Minibinder substitutions against MraZ

The target was the transcriptional regulator MraZ from a Deltaproteobacteria bacterium.

Target sequence: MLFPSLNAELRLDPKGRVMLPRALRTALDLAGVNRLVAFANGGPGAGLAFYKVEDFAAMAERYQGADPMDPRARLFALAVHSTAQRVSIDSAGRMLIPKELRSLLSLERDLYLFTAGPWFELWDRRRWADQAYPDAASLWEQLNGLGALSMPRTEPVAP

Starting binder sequence: DLLEAYSRLFNRLRRMVRDGVSLSKVRAEPKRFFRKNMPDLSDDDIDSFIDFMIEYLIALNER

The predicted pose of the binder on its target:
């Protein structure tokens, strides 16, 4: 199923949790979803992507079938394989972000969330502003483009 | 296959980082792995991915 279309500013608490936006919590509650799969949607300077467990399996299958002549698609699959973790949403709608993913993606305090159909992403707010219009020069920007091949690239939304 | 071989490499590197092996030694194995298994990658791309792996492995081993 699809997440409701939204963008939101969130704040990471001292324990590493975020409170999901109300519309997103409502959609998850209605679907009976209290766990997601989180993974790095690229390398340093990328965001954290979240899928429902069944949608992650479908996404992972699609990337396994990606063009075997494209080494970037193969690297993306390795990055996903290395970083994928289950995360839980508590009864209050808070979600703990694993420490190693927070460190890898430099998620400090002020975060940006946006939904993209079957998934949503969480970014450091400053780095989101820096990465919303990426140069095409680095491996990680190419990998981010592969991660977005089946999803729209969103422009920054004013608070 | 590639994912199986990568998983074995990743787990071996994870043990090396846990055991305090120097990062220069930890980097050497994945460099060889990618040159052998994905020879169409540039050295810059390989090094960038290894940086990612090492950063994540360090984060996994912090308390």

All structures and the effects of every sequence change were inferred from computer predictions, not measured.

Design 1. The starting binder served as the first reference. F49→M replaced an aromatic side chain with a flexible one, at a helix 3 position that touched target L75, L78, A79 and W140. With F49→M applied, predicted binding was greatly reduced. No reliable complex was obtained. Methionine is also hydrophobic, so this patch probably needed the broad, rigid shape of the ring as well.

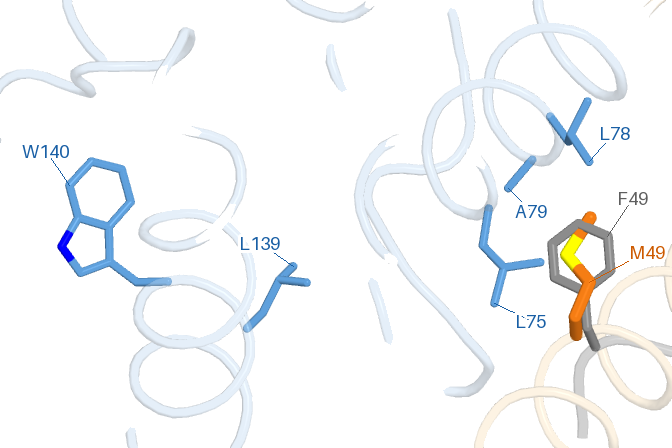
F49→M near target L75, L78, A79 and W140, with the old side chain in gray, the new one in orange and target residues in blue. These views use one predicted model apiece and draw its polar contacts as dashes; some don't hold up in repeat predictions, and the text doesn't count them.

Design 2. L3→F changed a helix 1 leucine that rested on target H81. Going by the prediction, it was a non-event for binding, and the reference stayed. The ring reached target Y63, Q64, A77 and L78 in addition to H81, while binder D45 lost touch with target L139. The wider footprint brought no evident benefit in this background.

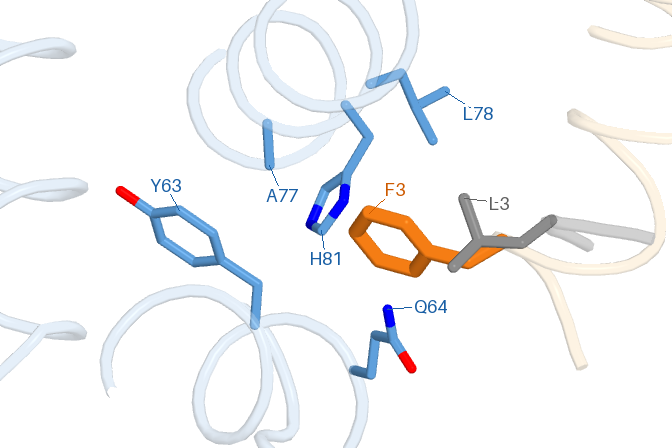
L3→F with target Y63, Q64, A77, L78 and H81.

Design 3. F49→P/F52→Y altered two helix 3 residues. F49 lay on the target patch around L75 and L78, and F52 touched target P44, A79, T83, L104 and W140. Compared with the reference, this binder showed a large loss of predicted affinity and could not be placed with confidence. Proline removes the aromatic ring and tends to break helices, which makes it a likely cause, but the tyrosine may have contributed.

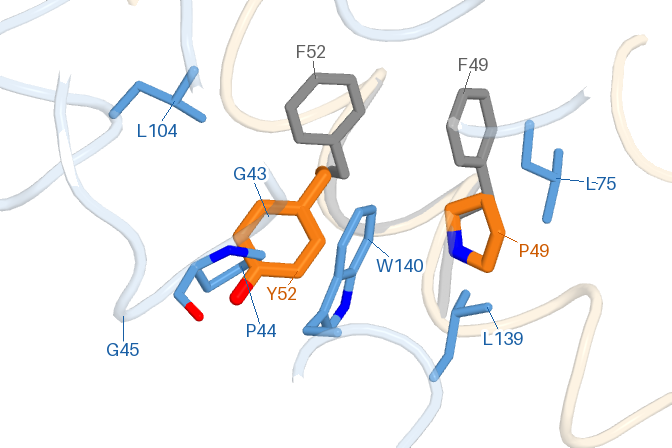
F49→P/F52→Y overlaid on the reference pose, near target P44, L75, L104 and W140.

Design 4. L41→A shortened a residue in the loop before helix 3 that contacted target P71 and L75. With this substitution, predicted binding was enhanced, and the design became the reference. A41 kept only P71. Binder D45 moved from target L139 to R72, binder F52 gained target A40, and both F49 and F52 left target W140. The smaller side chain may have let the loop and helix 3 settle more favorably against the target.

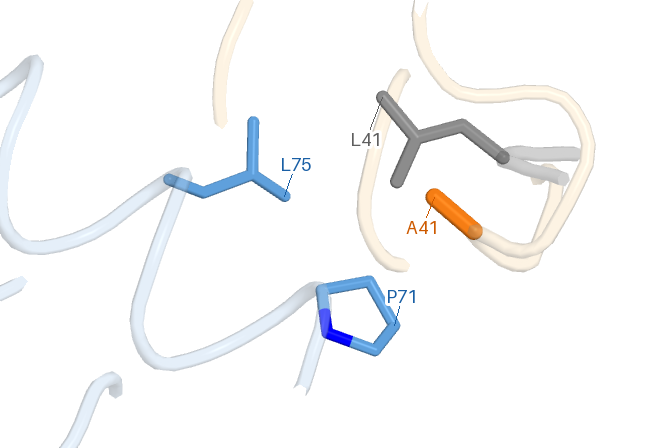
L41→A with target P71 and L75.

Design 5. A59→Y/L60→N changed two residues near the end of helix 3, both lying against target E100. As modelled, the pair was a heavy loss for binding, and it was not kept. The prediction gave no dependable arrangement of the chains. Tyrosine may have been too bulky, or asparagine too polar and too poor a helix former to replace leucine, but the two effects could not be separated.

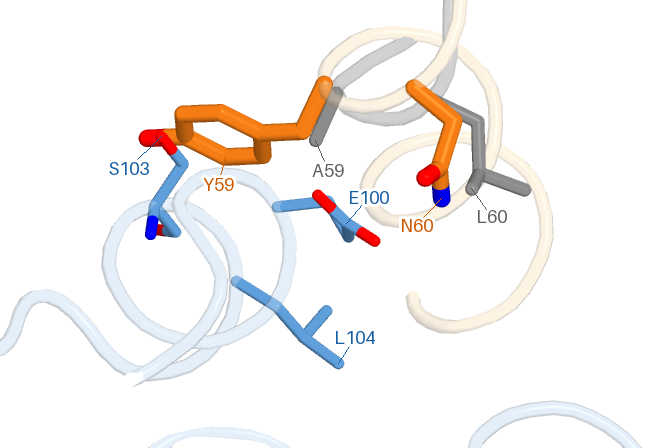
A59→Y/L60→N overlaid on the reference pose, near target E100, S103 and L104.

Design 6. In F52→K/R63→I, the phenylalanine had touched target A40, G43, A79, T83 and L104, while the binder's terminal arginine had no consistent partner. Against the reference, computed affinity fell sharply, and the binding mode became uncertain. Putting a charge in place of a ring at a largely nonpolar site seemed the likelier cause, although neither substitution was tested alone.

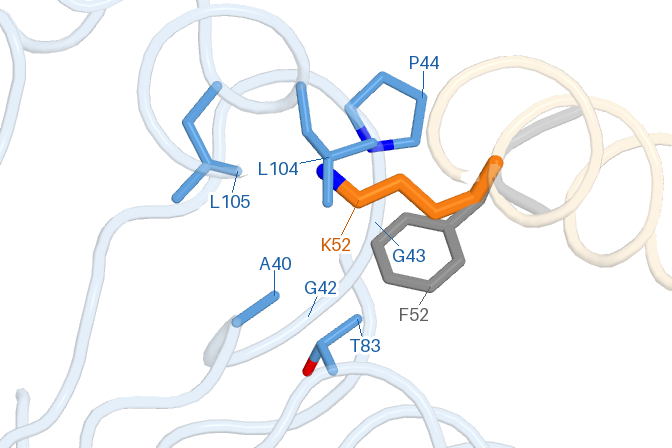
F52→K overlaid on the reference pose, near target A40, G43, T83 and L104.

Design 7. S7→D/R63→S replaced a helix 1 serine that was hydrogen-bonded to target H81, along with the loose terminal arginine. With both applied, predicted binding was strengthened, and this became the reference. D7 kept the hydrogen bond and also pressed against H81. S63 touched target K99 and hydrogen-bonded to E100, while binder F10 drew back from target S82. A carboxylate can pair well with histidine, and serine avoids a positive charge beside K99, so either could have helped.

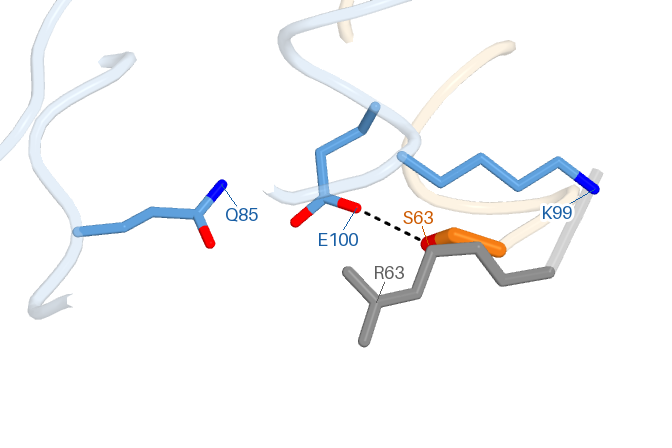
R63→S with target Q85, K99 and E100.

Design 8. L2→F/L3→F enlarged two leucines at the start of helix 1, where L2 grazed target R74 and L3 met target H81. By the prediction, the pair was a gain for binding, and it was carried into the reference. F2 lay against target R74 and L78, and F3 against Y63, Q64, L78 and H81. Binder D40 gave up its packing against target P71 and a salt bridge to R74. Since L3→F alone had been neutral in design 2, the gain may have come from F2, from the two rings covering L78 together, or from F3 in the altered background.

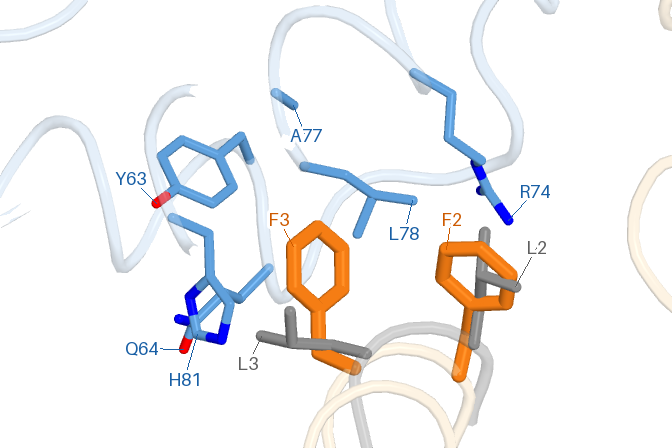
L2→F/L3→F with target Y63, Q64, R74, L78 and H81.

Design 9. D7→Y/D40→M removed the aspartate bonded to target H81 and a loop aspartate that only brushed target P71. Relative to the reference, this binder lost much of its predicted affinity. Y7 found no stable partner, and M40 touched target M69. Binder F3 picked up target A77, but both F3 and Y6 came off H81. Losing the contacts around that histidine was a plausible cause, though M40 could not be ruled out.

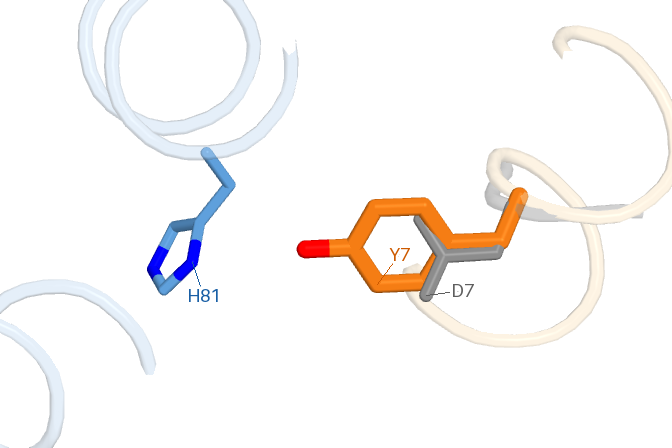
D7→Y with target H81.

Design 10. Y6→T changed a helix 1 tyrosine that lay against target L78 and H81 and hydrogen-bonded to S82. With it applied, modelled binding was much weaker. T6 reached only L78, and binder F34 lost target L75. New contacts from binder F3 to target A77 and from F52 to target A40 did not compensate. Threonine has a hydroxyl too, but was evidently too short to reach S82 or cover H81.

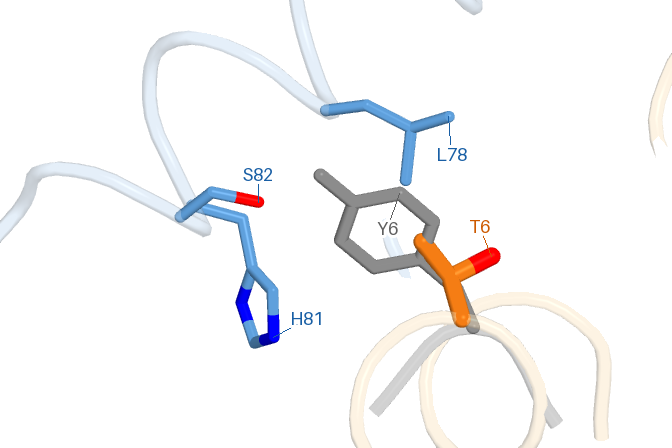
Y6→T with target L78, H81 and S82.

Design 11. F3→L/D45→R replaced the ring that spanned target Y63, Q64, L78 and H81, and the helix 3 aspartate that formed a salt bridge with target R72. The prediction made this a major loss for binding. L3 touched only H81. R45 contacted target P71, R72 and L75, bringing two positive charges together. Binder Y56 also lost target L101, and S63 its hydrogen bond to target E100. Repulsion and reduced packing may both have mattered.

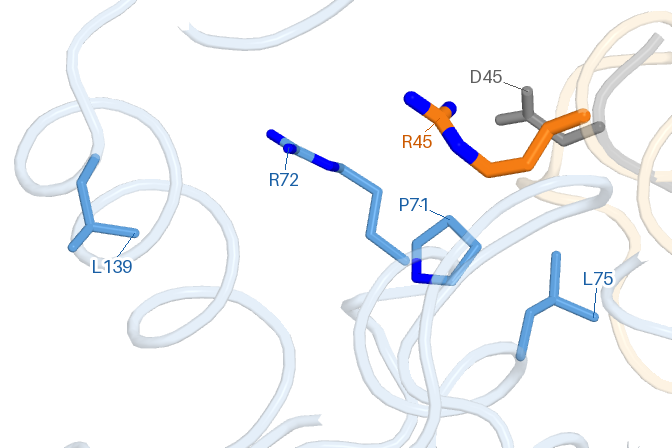
D45→R with target P71, R72, L75 and L139.

Design 12. F3→N put a small amide in place of the same ring, which sat among target Y63, Q64, L78 and H81. Compared with the reference, the binder showed a loss of predicted affinity. N3 made only glancing contact with L78, and binder Y56 again left target L101. This single substitution showed that position 3 mattered in this background, presumably because asparagine could not cover the same surface.

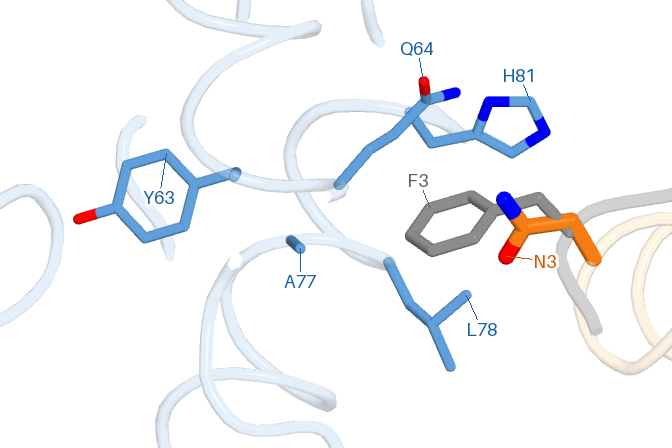
F3→N with target Y63, Q64, L78 and H81.

Design 13. F34→D changed a helix 2 residue that rested on target L75 and L78. With the aspartate in place, predicted binding was severely reduced, and no trustworthy complex emerged. Burying a carboxylate against two leucines is costly, and losing the ring may also have unsettled the binder's own core.

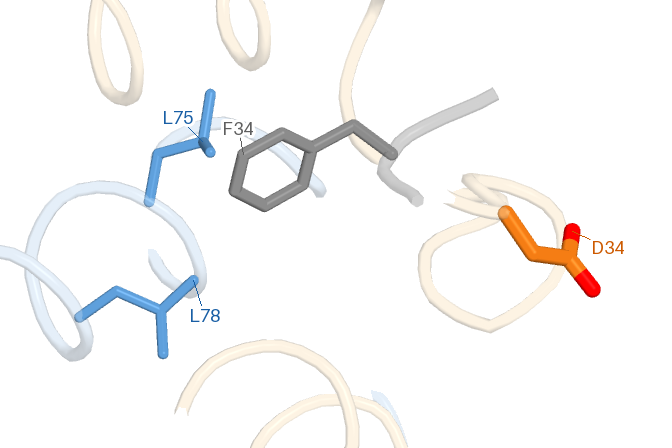
F34→D overlaid on the reference pose, near target L75 and L78.

Design 14. Y6→L/D40→N replaced the tyrosine contacting target L78, H81 and S82, and the aspartate at the edge of target P71. As computed, this was a large setback for binding, with no well-defined docking. Leucine offers neither a ring nor a hydroxyl, so the result agreed with design 10, although the share due to N40 was unknown.

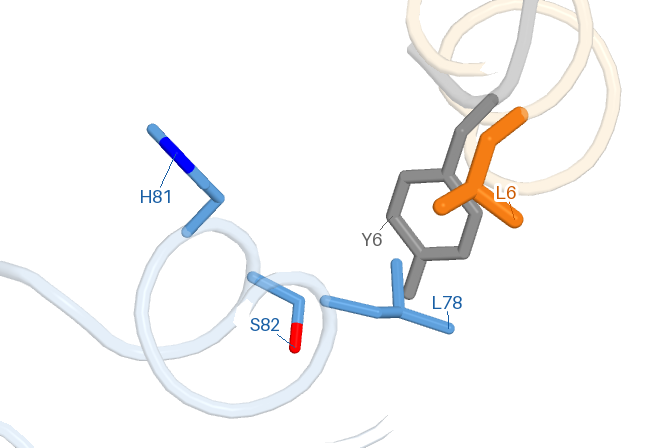
Y6→L with target L78, H81 and S82.

Design 15. In F10→L/M38→T, the helix 1 phenylalanine had just reached target S82, and the loop methionine had lain across target P71, R74 and L75. Next to the reference, this binder had far lower predicted affinity. L10 still skimmed S82, but T38 retained only R74. Binder N37 gained a backbone hydrogen bond with R74, while Y56 lost target L101 and S63 its bond to target E100. Threonine probably left P71 and L75 less well covered, though L10 might also have weakened packing within the binder.

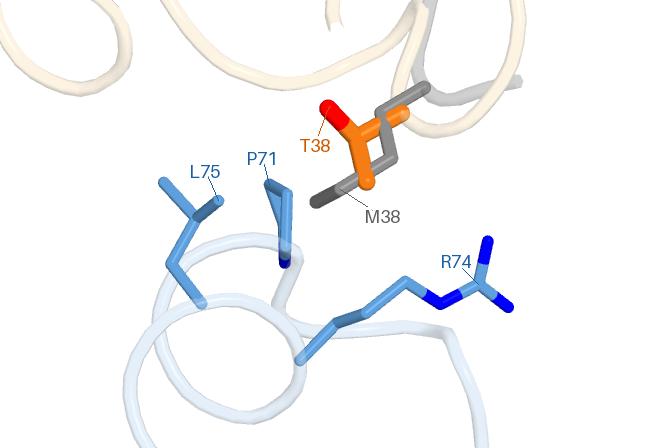
M38→T with target P71, R74 and L75.

Design 16. D45→H/F52→Y changed the salt-bridge partner of target R72 and the ring touching target G43, P44, A79, T83 and L104. With the pair applied, predicted binding dropped steeply. H45 still touched R72, but without the salt bridge. Y52 hydrogen-bonded to the backbone of target G42, kept G43, P44 and L104, and reached W140, while leaving A79 and T83. Either the missing charge pair or the displaced ring could have outweighed the new bond.

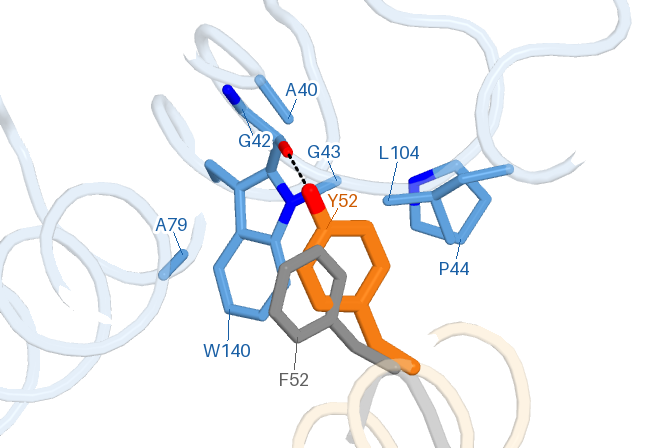
F52→Y with target G42, G43, P44, A79, L104 and W140.

Design 17. F3→E/S63→R replaced the ring beside target Y63, Q64, L78 and H81, and the serine hydrogen-bonded to target E100. In the prediction, the pair was a loss for binding. E3 held only H81, R63 hardly reached target K99, and binder Y56 lost target L101. The shrunken footprint at position 3 echoed design 12, but the lost bond to E100 may also have counted.

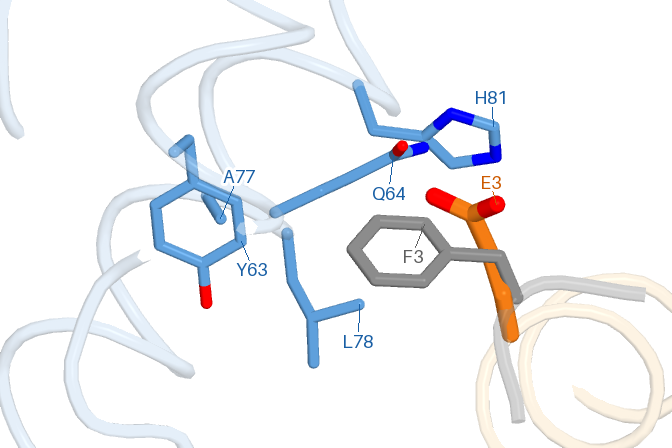
F3→E with target Y63, Q64, L78 and H81.

Design 18. A59→T changed the helix 3 alanine lying against target E100. Compared with the reference, predicted affinity was essentially unchanged, and the substitution was not adopted. T59 kept the E100 contact, hydrogen-bonded to that residue's backbone and touched target S103. The added bond may have been offset by threonine's weaker preference for helices.

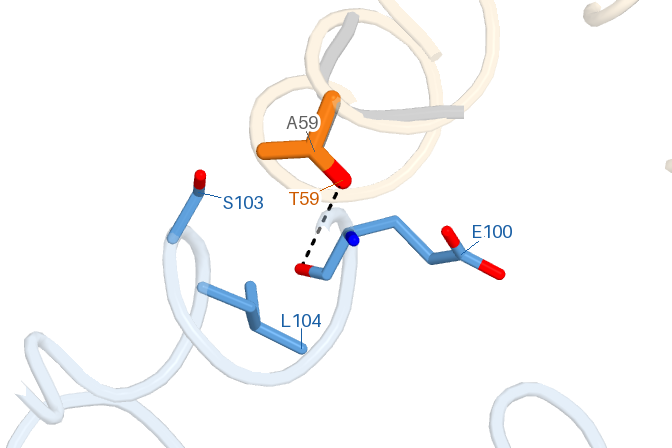
A59→T with target E100, S103 and L104.

The best binder overall was design 8, carrying L2→F/L3→F/S7→D/L41→A/R63→S. It had a confidently modelled interface and was predicted to bind far better than the starting binder.

Final binder sequence: DFFEAYDRLFNRLRRMVRDGVSLSKVRAEPKRFFRKNMPDASDDDIDSFIDFMIEYLIALNES

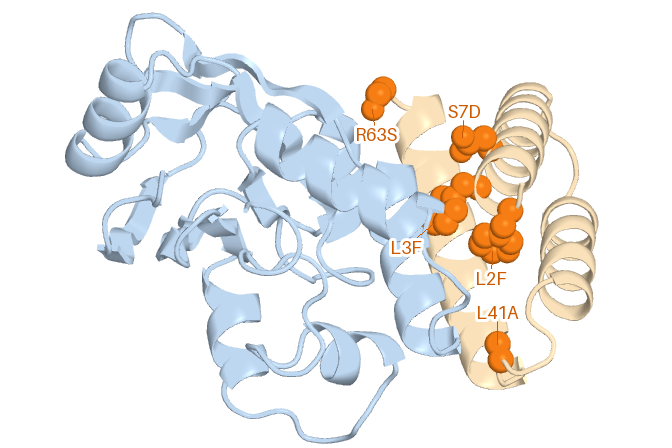
The final complex, with the target in pale blue, the binder in pale orange and the side chains that differ from the start as orange spheres.

The predictions favored aromatic cover over the target's hydrophobic helix face at L75, L78 and A79. Predicted binding suffered badly when binder F34, F49 or Y6 was replaced alone, with Y6 also supplying a hydrogen bond to target S82. Phenylalanines at binder positions 2 and 3 extended this cover toward target R74 and Y63. Binder F52 against target A79, T83 and L104, and binder M38 across target P71, R74 and L75, also appeared worth keeping, though they were changed only in pairs. Binder Y56, which contacted target T83, Q85, E100, L101 and L104, was never varied.

Around this core, the predictions favored a small residue at binder position 41, where alanine outdid leucine, and accepted alanine or threonine at 59. On evidence from paired substitutions, they also favored aspartate at 7 for target H81, aspartate at 45 for target R72, and serine at 63 beside target E100. They argued against charged or smaller side chains in the aromatic positions, and probably against proline within helix 3, a positive charge facing R72, or tyrosine at 7, 52 or 59.